# Fitting a minibinder to a helical face of a DUF402 protein

The surface covered by the binder was a largely helical face of a DUF402 domain-containing protein from Bacillaceae, where acidic and basic side chains surrounded a small nonpolar patch. The 72-residue minibinder lay against it with its second helix. All structures and binding effects described here were computed, and none was measured.

Target sequence: MEHKRADRPDWKRVTDRNFEVVHKEDGCFKGKVTVIHLKKVSEPLIVQYKNHEVCIADTGYTWLQHFPEEKKYTITTVLDQHGEVVQFYIDMCKEHGVDEEGIPWFLDLDLDIVILPDKEIFILDDNELMEAFNKGDISKEELKLAHKTAEEIISQFKNGEFEDLQICEKHSAEWNREKKFI

Starting binder sequence: QTEVERLEERMMEEIEEEFYYRYQEMLEEVESQEGLSEEEKEDMFEDRLWDLKIDFLQKMYDMRQFIRQLQQ

Predicted structure:
């Protein structure tokens, strides 16, 4: 189980960045929201989801990260240099919190959902969660929680009821309009 | 399509087919409980469904490890 920080300090391809943290309460959402604006990227990060090739990091891109309180997931919205949504990346997590310096973090369970602008959904299951369970590093209840949460998110999205995603879209539009997240 | 890819597909289909058969058996067993209320049947179903899903996840993991070993 990997501990990840919102400011992504080990992200070597990003050679210049702005990082901001705010607290937001908006509709159903309450929690920290972070922005990483990628001012310089040494090489574009291109990923493949079945038949989709997606650039998720390049110069001028923004990663907008939502940490909804009381939820066992985080949402990263990727915006291109024109401010258009490239993808939503949802990490199932054991927990998330804020350190003494005010930087959000999460404990990644390595079960992820990708939602593309055309509404296509990908579940990323790379065996790491099942490996952790087999080693006894996570409980059966934690394994169940991760998969149940992912199923609920997918169901809510398909029914137009995933409110945290709607909030992510709203905050993305605000970022685009102001180019400053305070 | 390689021989390993064809084997993987066949193994996946067998695991999925086993899951559907066990799911159907579970439904029949839960519905056959004469001494349980509908709420008790729903709780029994939920609990057993997650046990079945975890078994399925384990089998898919074991199959992927087997396939990986063949490709080394």
């Amino acid at each position: 189980m990997e501990h990840k920080r919102a400011d992504r300090p080990d992200w070597k391809r990003v050679t210049d960045r702005n990082f901001e943290v705010v607290h937001k309460e908006d509709g159903c959402f309450k929690g920290k929201v972070t922005v990483i604006h990628l001012k310089k990227v040494s090489e574009p990060l291109i990923v493949q989801y079945k038949n989709h090739e997606v650039c998720i990091a390049d110069t001028g891109y923004t990663w907008l990260q939502h940490f909804p309180e009381e939820k066992k997931y985080t949402i990263t919205t990727v915006l291109d240099q024109h401010g258009e949504v490239v993808q939503f990346y949802i990490d199932m997590c054991k927990e998330h919190g804020v350190d003494e310096e005010g930087i959000p973090w999460f404990l990644d369970l390595d079960l992820d959902i990708v939602i593309l602008p055309d509404k296509e959904i990908f579940i990323l299951d790379d065996n790491e969660l099942m490996e952790a369970f087999n080693k006894g590093d996570i409980s059966k209840e934690e394994l169940k929680l991760a998969h149940k949460t992912a199923e609920e998110i997918i169901s809510q999205f398909k029914n137009g009821e995933f409110e945290d995603l709607q909030i992510c879209e709203k905050h993305s539009a605000e970022w685009n309009r102001e180019k400053k997240f305070i | 399509q390689t021989e390993v890819e064809r084997l993987e597909e066949r193994m996946m289909e067998e695991i999925e087919e086993e899951f559907y058969y066990r799911y159907q058996e579970m439904l029949e067993e839960v519905e056959s409980q004469e001494g349980l209320s509908e709420e008790e049947k729903e709780d029994m179903f939920e609990d057993r469904l997650w046990d079945l899903k975890i078994d399925f996840l384990q089998k898919m993991y074991d199959m992927r490890q087997f396939i990986r070993q063949l490709q080394q």

At one end of the interface, binder E46, D51 and K53 formed salt bridges with target K148, K140 and E151, respectively, around the bulky binder W50. Binder I54, L57 and Y61 continued a stripe of hydrophobic contact along the helix, and binder R64 hydrogen-bonded to target N127 at the far end. Each candidate was compared with the baseline, the best design up to that point. Substitutions lay in the binder's second helix unless stated otherwise.

## The hydrophobic stripe and its borders

W50N/L57Y/Q58H was predicted to make the binder much looser than the baseline. W50 had covered target K144, H147, K148 and E151, L57 had rested on target M130 and H147, and Q58 had grazed target M130, F133 and N134. The candidate could not be placed reliably, so its new contacts were unknown. Asparagine offers little nonpolar surface, and tyrosine may have crowded the leucine's site.

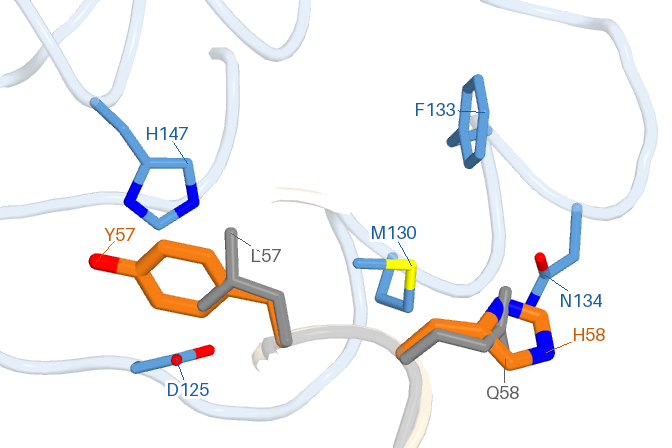
L57Y and Q58H laid onto the baseline pose near target M130, F133, N134 and H147, with old side chains gray, new ones orange and target residues blue. Only one of the repeated predictions is pictured each time, with dashes for its possible hydrogen bonds; the discussion ignores those that don't recur across predictions.

As far as predicted binding went, I54F/L57H/R64L was strongly detrimental. I54 had lain against target K140 and L143. No dependable pose emerged, but rigid rings at 54 and 57 plausibly fitted less well than branched aliphatic chains, and leucine could not supply R64's hydrogen bond to target N127.

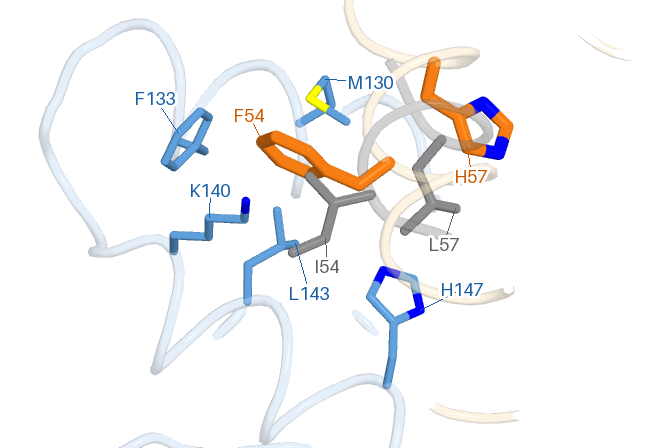
I54F and L57H beside target M130, F133, K140, L143 and H147.

With E46K/Q58N/Q65K, modelled target engagement fell far below the baseline. Q58 and Q65 had made only glancing contacts, the latter with target N127 and E131, whereas E46 had paired with target K148. The new placement was uncertain, but putting a lysine opposite another lysine was a likely contributor.

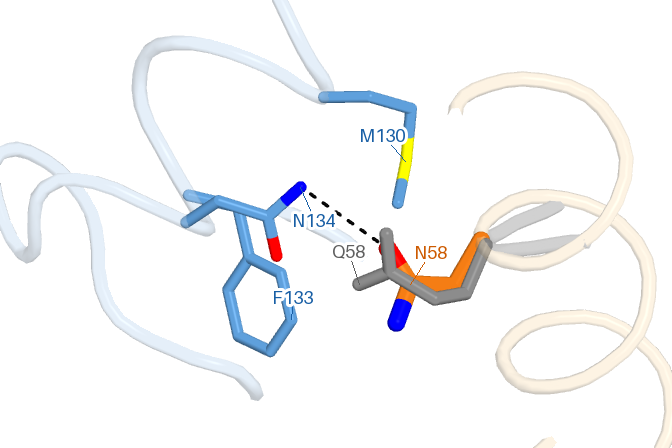
Q58N near target M130, F133 and N134.

The K53M/L57M/Q58H candidate was computed to bind far worse, and its position on the target was unresolved. Methionine at 53 removed the charge that had paired with target E151. At 57 it stayed hydrophobic but was more flexible than leucine, so it may have held target M130 and H147 less firmly.

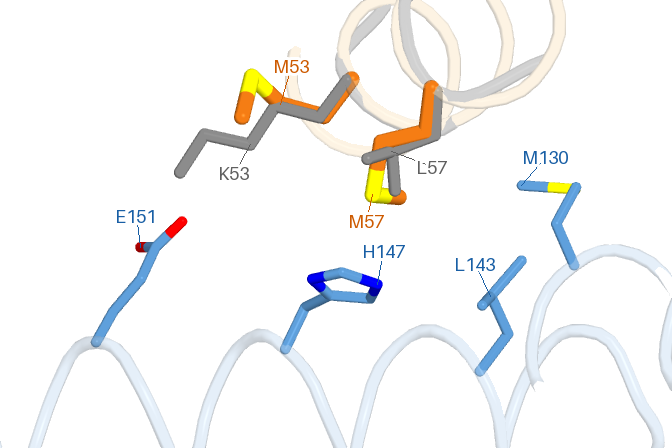
L57M and K53M laid onto the baseline pose near target M130, L143, H147 and E151.

K53M/L57P/R64E was expected to loosen binding greatly. The prediction settled on no clear arrangement. Proline lacks the backbone NH needed within a helix and probably distorted its middle, while the other substitutions took positive charges away from target E151 and the acidic surroundings of target N127.

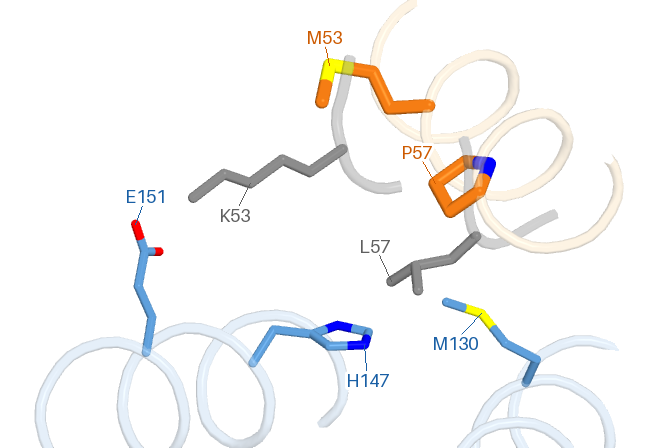
L57P and K53M beside target M130, H147 and E151.

For binding in the model, W50D/L57F/Y61N was highly unfavorable and left the pose in doubt. Y61 had spread over target N127, M130 and E131. Two aromatic residues thus became small polar ones, which probably stripped contact from both ends of the stripe, and aspartate at 50 may also have been repelled by target E151.

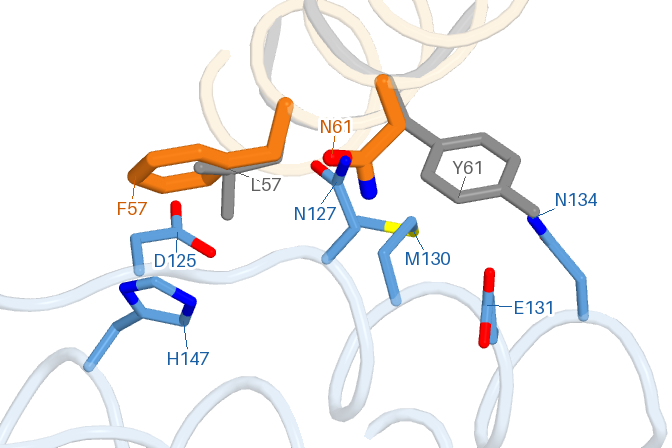
Y61N and L57F laid onto the baseline pose near target N127, M130, E131, N134 and H147.

## The charged positions along the second helix

The predicted effect of D51Y/R64K was a plain reduction in target engagement. The binder adopted a different pose. In place of D51's salt bridge to target K140, Y51 touched target L111, I123 and D125 and hydrogen-bonded to the last of these. K64 kept arginine's charge but lost the bond to target N127 and found no lasting partner. The new contacts apparently did not repay what the shift had cost.

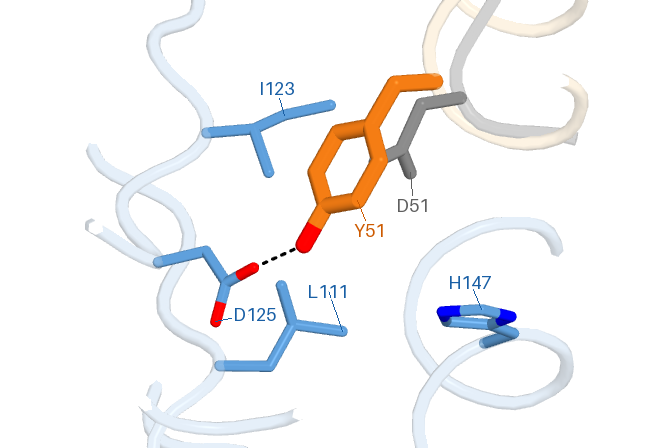
D51Y near target L111, I123, D125 and H147, with the old binder laid onto the new pose.

Binding of E46R/K53R/Y61L was judged far worse in the prediction, which gave no trustworthy placement. Arginine preserved the charge at 53 but reversed it at 46, opposite target K148, and leucine offered target M130 less surface than Y61 had. Whether K53R alone would have been tolerated remained open.

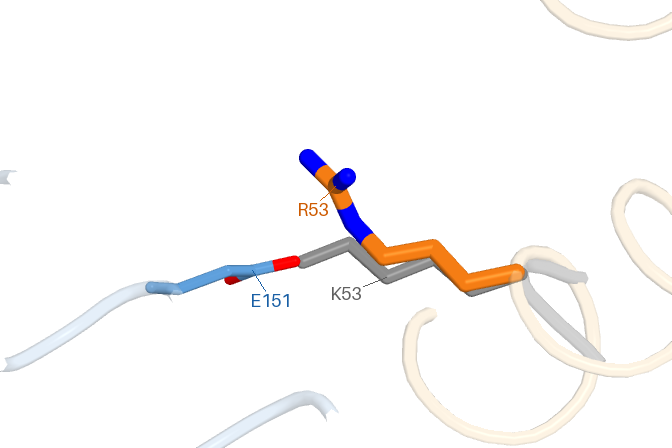
K53R laid onto the baseline pose beside target E151.

I54P/L57E/R64L likely made a much looser binder, according to a model that could not locate it with confidence. Proline threatened the helix where I54 had met target L143, glutamate brought a charge to the nonpolar contact with target M130, and leucine could not hydrogen-bond to target N127. Any of these could have contributed.

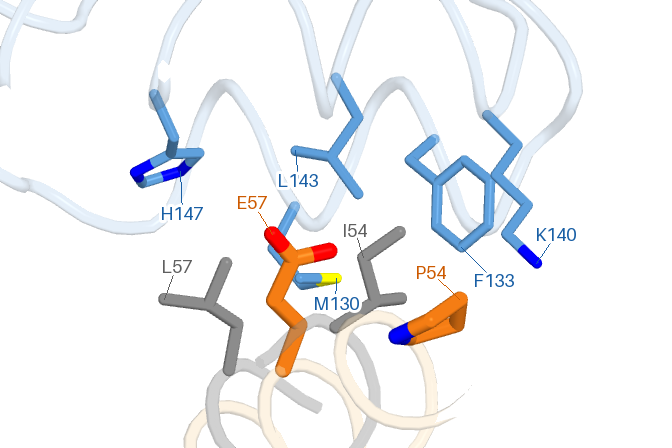
I54P and L57E laid onto the baseline pose near target M130, F133, K140, L143 and H147.

In terms of computed binding, E46Y/D51Q/K53T was very damaging. It neutralized the binder's partners for target K148, K140 and E151 all at once. No reliable pose was found, which suggested that these uncharged side chains could not collectively replace the salt bridges.

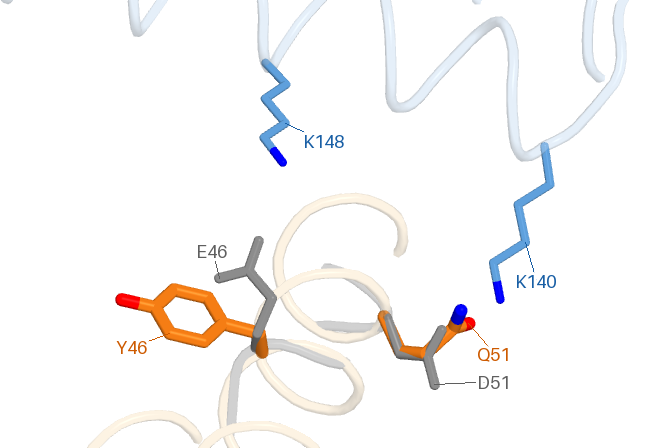
E46Y and D51Q laid onto the baseline pose near target K140 and K148.

## The region around target K148 and E151

With E14G/S32G/L49Y, predicted target engagement improved. Binder positions 14 and 32, in the first helix, had no persistent target contact before or after. L49 had none either, but Y49 lay against target E151 and hydrogen-bonded to it, and binder E46 gained a salt bridge to target K144. Tyrosine's reach and hydroxyl group offered a plausible explanation, although the glycines were not tested separately. All three substitutions entered the baseline.

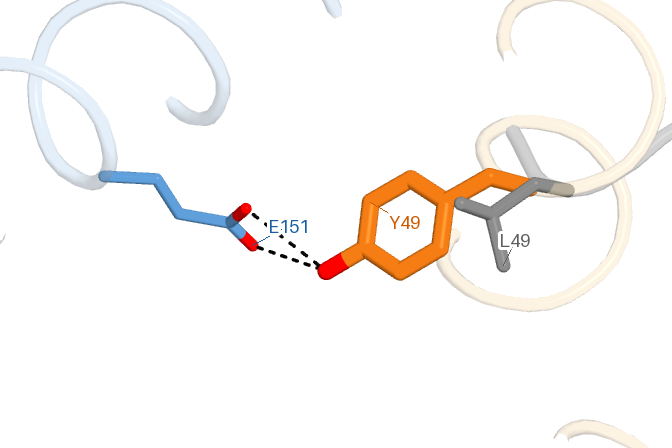
L49Y beside target E151.

The E46S/K53P/L57F candidate was predicted to bind far worse than this new baseline and had no well-defined pose. Serine gave up the salt bridges to target K144 and K148. Proline removed the one to target E151 and probably disturbed the helix, so the effect of a larger ring near target M130 could not be separated out.

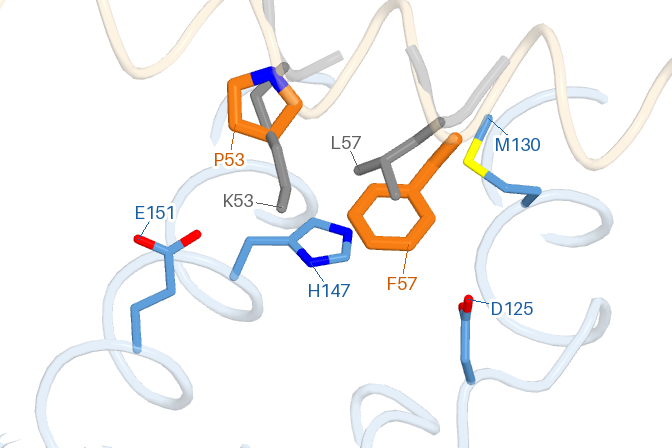
L57F and K53P near target D125, M130, H147 and E151.

E46S/K53M/R64Q was also expected to give a much looser binder. S46 lost steady contact with the target, and M53 only brushed target E151. Q64 kept the hydrogen bond to target N127 but not the salt bridge to target D126 that R64 made in this baseline. Losing charge pairs at both ends of the interface, with little in return, probably explained the decline.

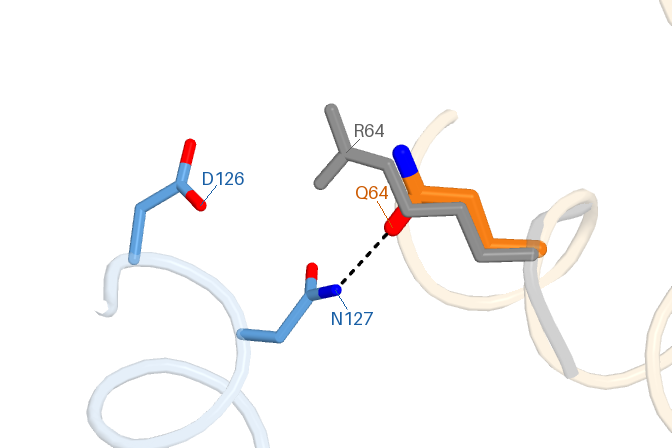
R64Q beside target D126 and N127.

As far as modelled binding went, E46I/W50V was beneficial. I46 exchanged the salt bridges to target K144 and K148 for packing against target E152. V50 no longer reached target K144 but still met target H147, K148 and E151. Nearby, binder D51 and I54 switched from target K140 to K144, binder E42 gained a hydrogen bond to target S155, and binder Y49 lost its hydrogen bond while staying against target E151.

Compact nonpolar side chains may have let the helix settle more snugly against the aliphatic stems of these charged target residues. Neither substitution could be credited alone, but the pair showed that the model required neither an acid at 46 nor tryptophan at 50. Both were carried forward.

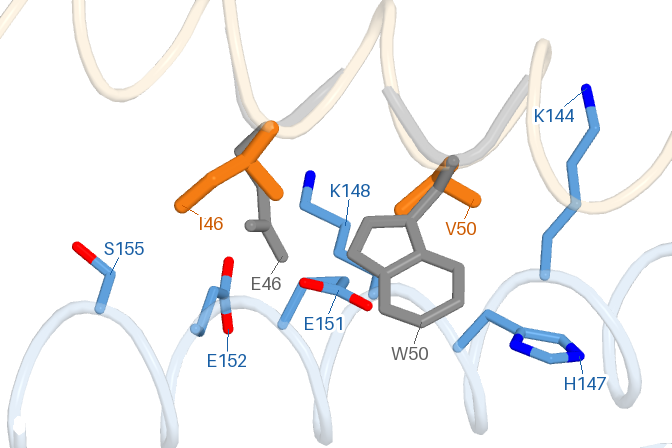
W50V and E46I near target K144, H147, K148, E151, E152 and S155, with the old binder laid onto the new pose.

The computed effect of V50Y/K53T was a large loss of target engagement, with no credible placement. Threonine could not reproduce K53's salt bridge to target E151. Tyrosine may have overfilled valine's site by target H147 and K148, although tryptophan had fitted there earlier, so size alone was a doubtful explanation.

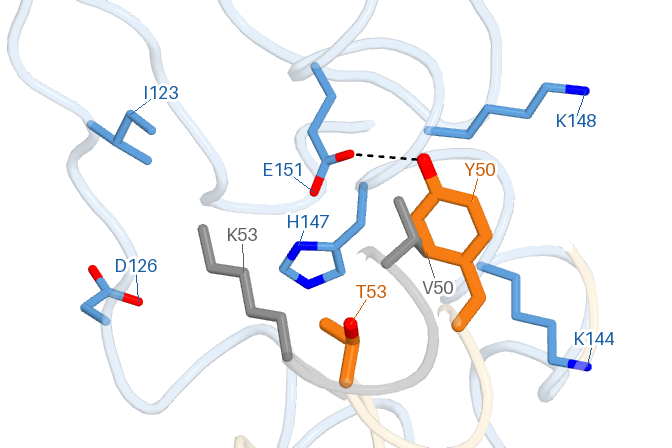
V50Y and K53T near target K144, H147, K148 and E151.

## The periphery and the central contacts

Predicted binding of M12Q/E39K/D47E was about equal to that of the baseline, which was retained. Binder positions 12, in the first helix, and 39 stayed clear of the target. D47 had formed a salt bridge with target K148, whereas the longer E47 made no consistent contact, suggesting that this bridge contributed little.

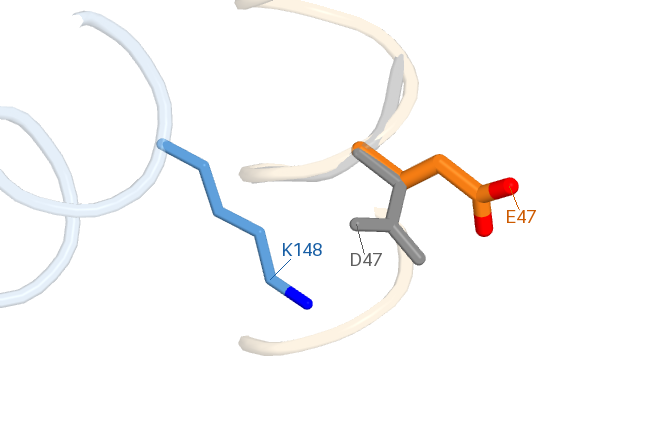
D47E beside target K148.

Y49S/K53H/I54Q was predicted to loosen binding sharply and left the pose undetermined. Y49 and K53 had both engaged target E151, but serine is short and histidine is mostly uncharged at neutral pH. Glutamine put a polar amide where I54 had nestled among target L143, K144 and H147. Neighboring contacts were therefore probably weakened together.

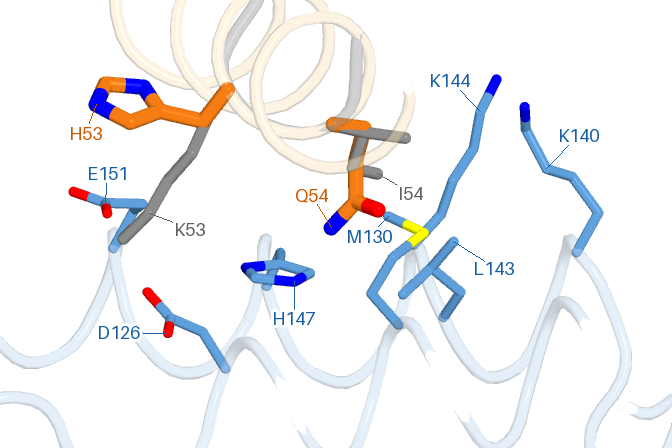
K53H and I54Q laid onto the baseline pose near target L143, K144, H147 and E151.

For expected binding, E39K/K59A was essentially neutral, and the baseline stood. Neither position engaged the target steadily before or after, which probably explained why altering their charges mattered so little.

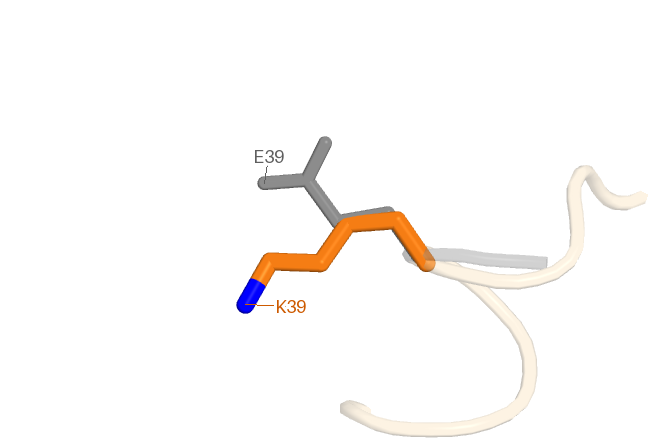
E39K, with no target residue close enough to be drawn.

## The resulting interface

The best design carried E14G/S32G/E46I/L49Y/W50V. It was predicted to bind far better than the starting binder, and its interface was modelled with confidence.

Final binder sequence: QTEVERLEERMMEGIEEEFYYRYQEMLEEVEGQEGLSEEEKEDMFIDRYVDLKIDFLQKMYDMRQFIRQLQQ

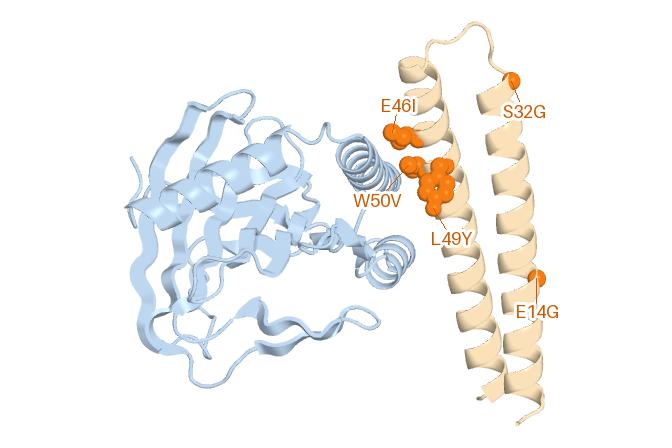
The final complex, with the target pale blue, the binder pale orange and side chains that differ from the start shown as orange spheres.

The predictions favored a continuous nonpolar stripe on the binder's second helix. It consisted of compact I46 against target E152, V50 against target H147, K148 and E151, I54 against target L143, K144 and H147, L57 against target D126 and M130, and aromatic Y61 over target M130, E131 and N134.

Along its borders, the favored design met target E151 with the ring of binder Y49 and the positive charge of binder K53, target K144 with acidic binder D51, and target N127 with the long hydrogen-bond donor R64. Binder E42 and Q58 added hydrogen bonds to target S155 and N134. Every candidate that altered binder K53, I54, L57 or Y61 fared far worse in prediction, though always with other substitutions present, while binder positions 12, 39, 47 and 59 tolerated the changes tried.

With the same caveat about combined substitutions, the predictions argued against proline in the binding helix, small polar or charged residues within the stripe, rings at binder position 57, positive charge at binder position 46, and removal of the lysine facing target E151.